Reading side chains in a minibinder for DinB

The target is the damage-inducible protein DinB from Chloroflexota.

Target sequence: MNASAIQTLFDYHYAMYDRIWESAQTLSAEQFVAKGDYSLRSVRNQLLHVIEVDNRWLARLQYLPLPDLLEENVFPDQATLRPTWDAIRSDVLAYTRDLPDGDLAEIVELDFPQRGGKQSSLRWQILLHVVNHGTDHRAQILARLHELGAPTLEQDLILHLWAATPSVPPTSQGEASLDRLCWQVED

Starting minibinder: SLSSPSRAARKRQKRWKKQIKVQKLLFQLKNTGDGGEQEDIKKQIQALLDDDDDNSAAMAVVAANQ

Computed backbone of the complex, before any changes:
């Protein structure tokens, strides 16, 4: 695992959440905060959960005290939550951009009193968990958005990677696969 | 040896605490009808924004609540 790979995964993580935000912007404020059937979290609560977890992991990675939990009622609509989302996104991306390769294998000491107390993980393993956790919740948010009738956008990692990698120009003899160029429609 | 936060990490957390404090004050402002209380809350927000720190995130919160 190297810093470039971690940066790529975090660019994907927040780029796909930008697409979630496009879909969430189509909702009324009432739909945004409405819980689903059978105690499913609202779109607002899922987005708040994801960004709060990202922020708390960032604090652990930086040896800072954990920030206080966020109160959902402070965020009654998309406009009130988006600046908080953007600030944490920016801080996490700056952290990954500045991360040296040599730091990725460092052991980070963790304290989880409700999960067996003291733990440790490699820095890159924690970063991988943040992306994986975000992917799990993104799937749950997509399901809720679909229930609410919001349009949804493509989420596949491999399509993001093909669009982010400089394409090999097609050669004159049909040599290069044009399929990769066609996938850039996701702009 | 003990791991400690960098200067940049400490600045980030200070900025975050201010942003959340502003967000909570704006929520309280919308939920009070008393003019004296509203003015006190506005003064608290202004005091948080008048320092030398990077206030771009806190100012984005204010703009989003207008």

Every structure and binding outcome here is computed, and none comes from a measurement.

The starting design is our first reference. Its loop residue S4 grazes the target's Q62 and Y63, and R10, in its first helix, grazes target L64. What is the predicted net effect of the replacements S4T and R10Y together? A large loss in binding. Y10 rests against L64, while T4 has no lasting contact. These contacts do not explain the loss, and neither replacement can be blamed alone.

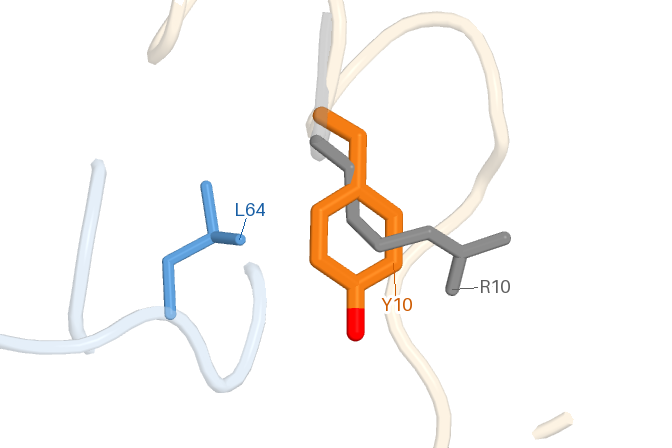
R10Y beside target L64, with the old side chain gray, the new one orange and the target's residues blue. In every panel, a dashed line is a polar contact in that particular model; a bond that most other predictions lack is treated as absent in the text.

Binder P5, in the same loop, lies against the target's Y63 and L64. Is the P5Q candidate predicted to bind more strongly or more weakly than the reference? Much more weakly. Q5 hydrogen bonds to the backbone of target D98 instead, and binder W16 trades target T84 for P67. Proline's rigid, nonpolar ring probably suits the Y63 and L64 patch better than a flexible, polar chain does.

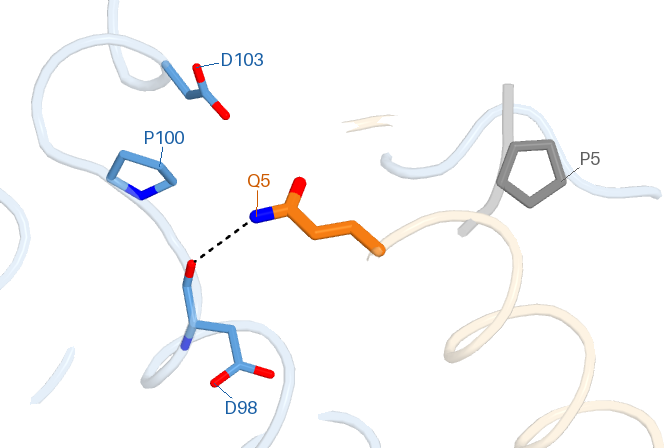
P5Q with target D98, P100 and D103, the old binder laid onto the new pose.

W16, in the binder's first helix, covers target L70, T84 and I88, while A57, in its third helix, has no regular partner. Is there a predicted binding penalty from W16M with A57L? None, and no bonus either. M16 meets target A87 and I88, L57 stays unengaged, and binder K24 gains a salt bridge to target E71. Methionine may be an adequate nonpolar substitute, though gains and losses could be cancelling. The reference stays.

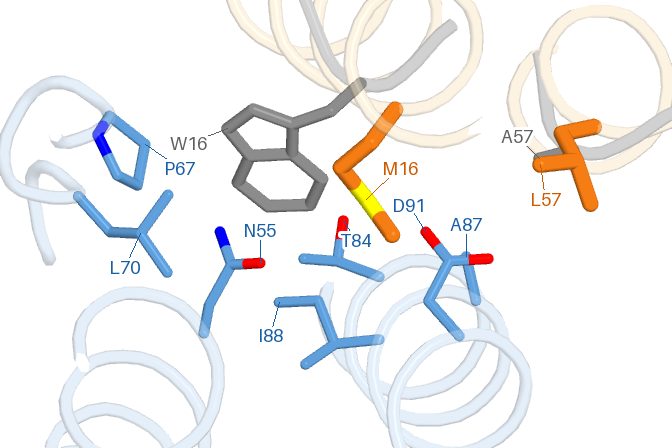
W16M and A57L, with target residues including L70, T84, A87 and I88.

Binder Q19, in the first helix, hydrogen bonds to the backbone of target P83, and loop residue D52 has no consistent contact. Would the binder be expected to bind better or worse after Q19G and D52P? Far better, and this candidate becomes the reference. Neither new residue holds onto the target, but the first helix changes its contacts. Binder R12 reaches target A94, R15 hydrogen bonds to the backbone of A87, and W16 exchanges L70 and T84 for N55. Removing the glutamine may let the helix settle differently, or proline may stiffen the loop. The credit belongs to the pair.

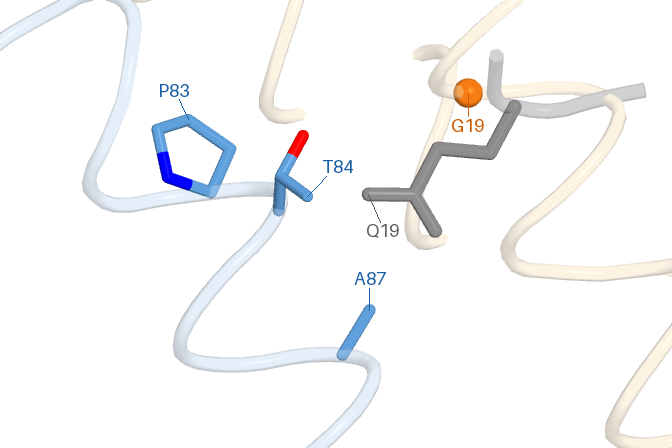
Q19G near target P83, T84 and A87.

Binder F27, further along the first helix, leans on target N73 and V74, while S4 still skims Q62 and Y63. In the model, do S4P and F27M together tighten or loosen the complex? They loosen it considerably. M27 keeps V74 but swaps N73 for P76, and P4 makes no persistent contact. Losing a flat aromatic face could be costly, as could constraining the loop with a second consecutive proline, but this candidate cannot separate the two.

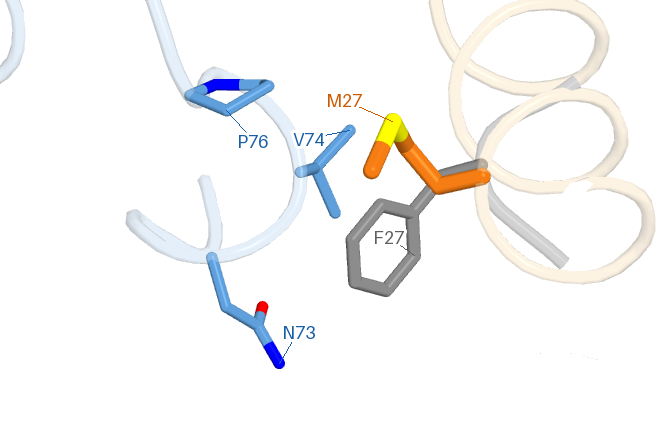
F27M with target N73, V74 and P76.

In the reference, I20 of the binder's first helix nestles against target L70 and T84. What is the expected binding outcome of I20M? Greatly diminished binding. M20 touches L70 and F75, and binder W16 regains L70. However, binder R12 loses its hydrogen bond to target Q62 and its contact with A94, and R15 loses its bond to the A87 backbone. Isoleucine's compact, branched shape may seat the helix in a way a longer side chain cannot.

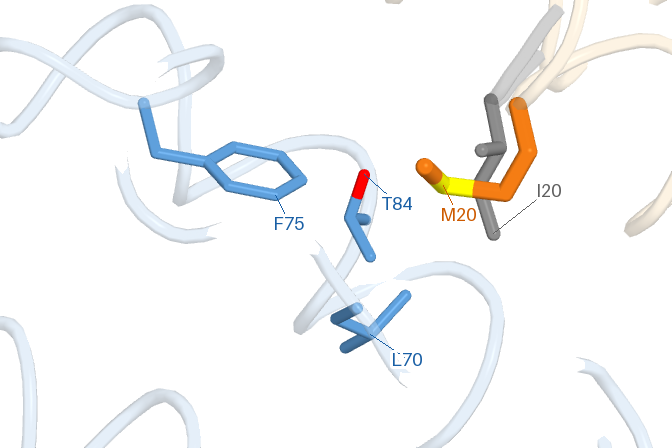
I20M among target L70, F75 and T84.

Return to binder F27 and its target partners, N73 and V74. What net effect is predicted for F27Y? Essentially none, so the reference is unchanged. Y27 keeps both partners, which suggests that the ring does the work and the added hydroxyl is simply tolerated.

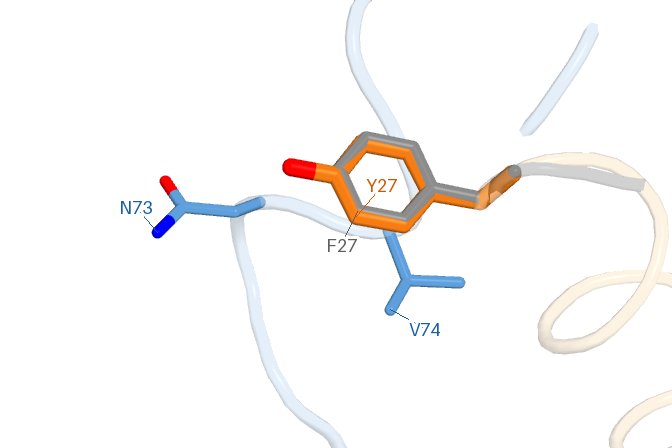
F27Y against target N73 and V74.

Binder Q13, in the first helix, lies along target L64 and hydrogen bonds to the backbone of P65. Is the Q13N candidate a stronger or weaker predicted binder? Far weaker, and the model no longer places it reliably on the target. Asparagine offers the same amide on a chain one carbon shorter, so it plausibly cannot reach the backbone while also covering L64. With the pose uncertain, that remains an inference.

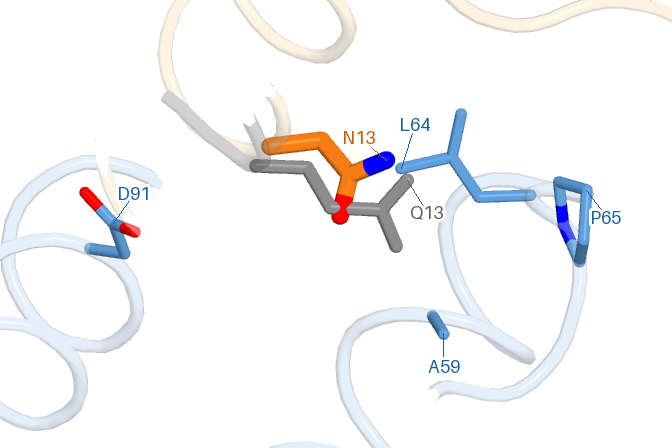
Q13N with target A59, L64, P65 and D91.

In the binder's third helix, A57 now just brushes target A87. Does A57F carry a predicted binding penalty? No, it brings a bonus, and the candidate becomes the reference. F57 spreads across target P83, T84 and A87. Elsewhere, binder A9 gains target L64 and W16 moves from N55 back to L70, while the R12 contact with A94 and the R15 bond to A87 disappear. The broad ring probably covers helix surface that alanine leaves open. Leucine found no such contact earlier, although it accompanied W16M on a different reference.

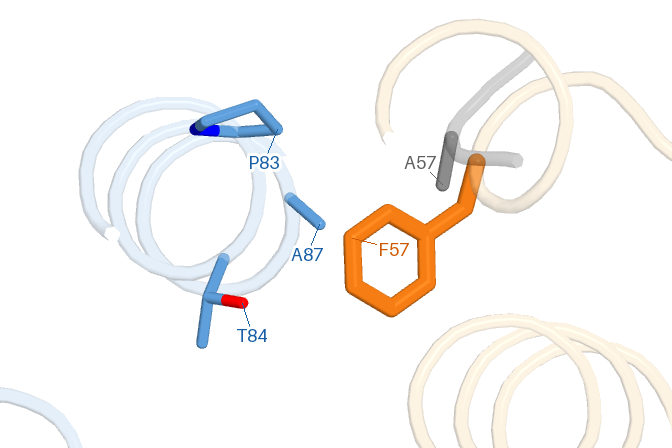
A57F beside target P83, T84 and A87.

A8 sits in the binder's first helix without a regular target partner. Should we expect better or worse binding after A8E? Neither, it should be similar, and the replacement is not kept. E8 finds no partner either, so its charge probably just faces solvent.

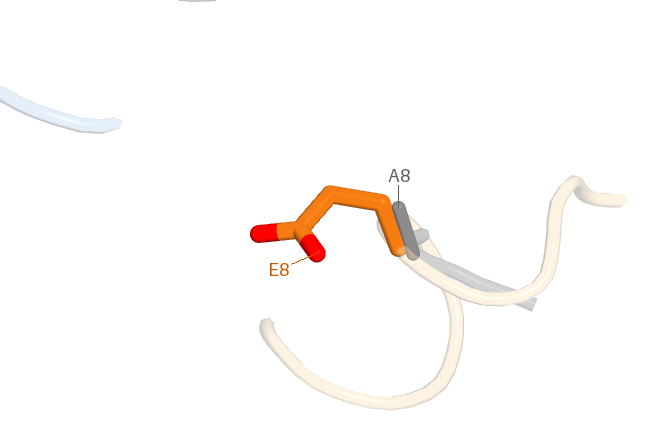
A8E, with no target residue close enough to be drawn.

Binder W16 once again spans target L70, T84 and I88. Does W16H tighten or loosen the modelled complex? Neither, it is about as tight as before, and tryptophan stays. H16 retains only I88. Methionine also kept that contact, so touching I88 may be enough here, with the rest of tryptophan's large surface adding little.

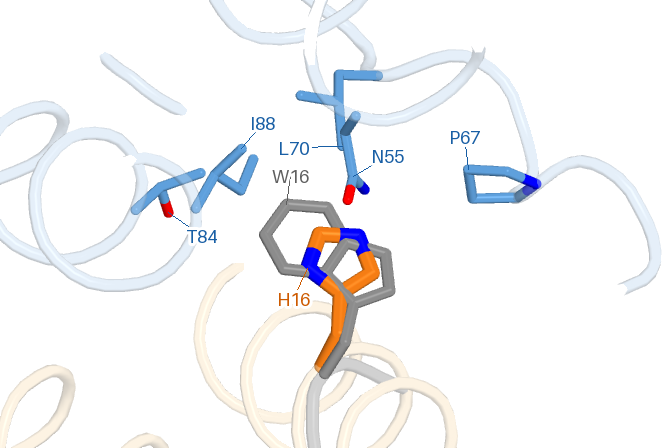
W16H with target residues including L70, T84 and I88.

With F57 now in the binder, F27 still rests on target N73 and V74. What is the expected outcome of F27Y in this setting? Probably unchanged binding. Y27 again preserves both contacts, supporting the idea that either ring serves. The reference keeps phenylalanine.

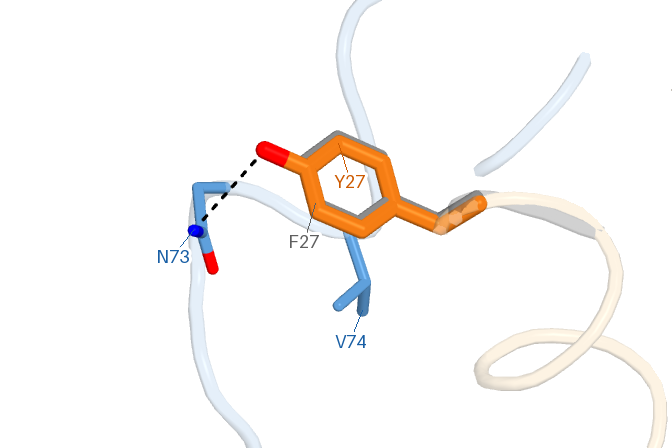
F27Y in the F57 binder, next to target N73 and V74.

Binder I20 now touches target L70 alone, and V61, in the third helix, lies at the fringe of target P83. What is the predicted net effect of I20F with V61T? A net loss in binding. F20 reaches L70 and F75, T61 remains marginal at P83, and binder R15 recovers its hydrogen bond to the A87 backbone. Added contacts need not mean a better fit. As with methionine, a longer side chain at position 20 may sit awkwardly, though the more polar threonine could share the blame.

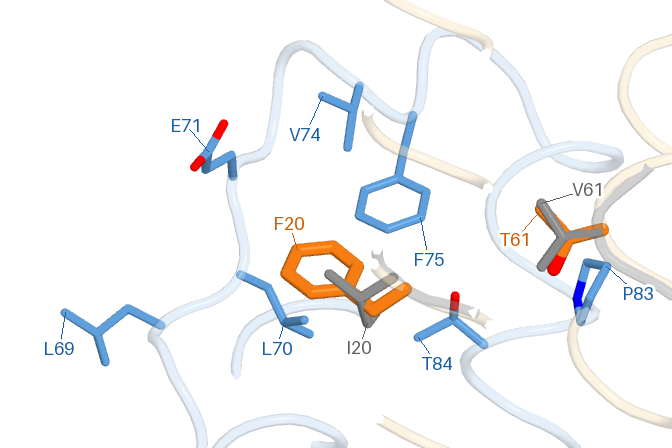
I20F and V61T, with target residues including L70, F75 and P83.

A60, also in the binder's third helix, makes glancing contact with target P83. Is the A60P candidate predicted to be stronger or weaker than the reference? Much weaker, with no dependable bound arrangement. Proline lacks the backbone hydrogen that a helix needs for its bonding, so it likely distorts the helix that presents F57.

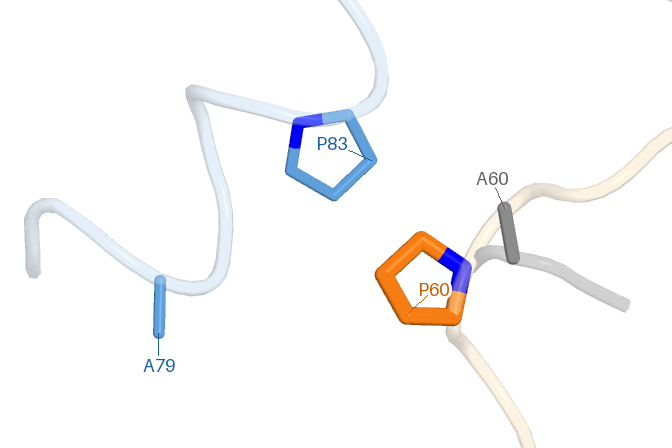
A60P near target A79 and P83.

Back in the binder's opening loop, S4 lightly touches target Y63. Is any binding penalty predicted for S4K? None, and no bonus either, so serine stays. K4 is just as peripheral to Y63, and its long, charged chain probably remains in water.

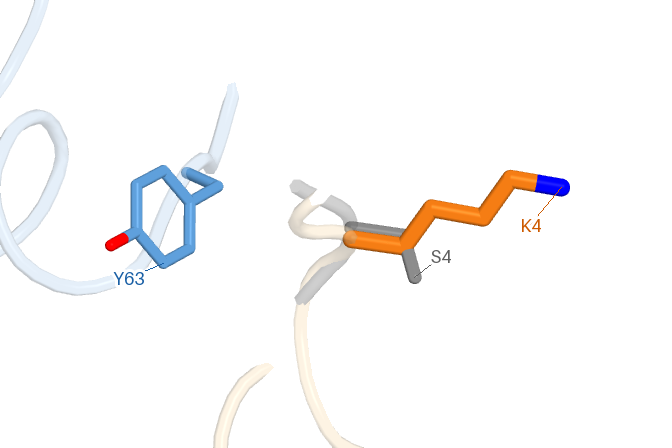
S4K beside target Y63.

Take the same binder S4, at the edge of target Y63. Would predicted binding be better or worse after S4V? Neither, it should be similar. V4 also only skims Y63, so this position seems fairly indifferent to side chain chemistry. That casts suspicion on R10Y in the earlier pairing with S4T, since threonine resembles valine in shape, but the references differ and R10Y is never tested alone.

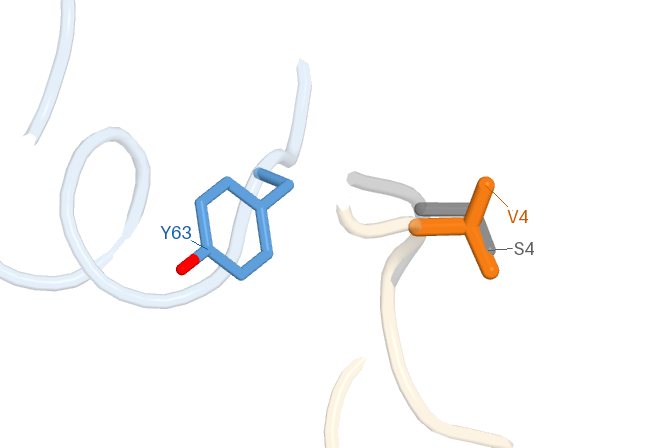
S4V beside target Y63.

The best design overall carries Q19G, D52P and A57F. It is predicted to bind far better than the starting design, with a confidently modelled interface.

Final sequence: SLSSPSRAARKRQKRWKKGIKVQKLLFQLKNTGDGGEQEDIKKQIQALLDDPDDNSFAMAVVAANQ

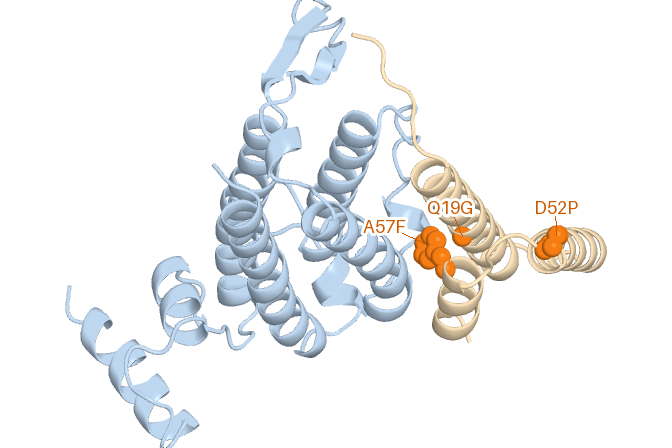
The whole final complex, with the target pale blue, the binder pale orange and the side chains that differ from the start as orange spheres.

So what does DinB want from a binder? Against its Y63 to P65 loop, the predictions favor a compact, nonpolar proline at binder position 5 and a glutamine at 13, long enough to hydrogen bond to the target backbone. Further along the first helix, they favor isoleucine at 20 against target L70, and either phenylalanine or tyrosine at 27 against N73 and V74. Position 16 keeps its contact with target I88 as tryptophan, histidine or methionine. Binder R12 and R15 meet target D91, the latter through a salt bridge, and Q23 meets V74 and F75, though none of these three is tested by replacement.

From the third helix, the predictions favor a broad aromatic ring at 57 over target P83, T84 and A87. They also favor glycine at 19 and proline at 52, taken as a pair. Binder position 4 accepts lysine or valine, and position 8 accepts glutamate, without gain. The changes to avoid are glutamine at 5, a shorter amide at 13, longer side chains at 20 and proline within the helix at 60. The pairs S4T with R10Y and S4P with F27M are also disfavored.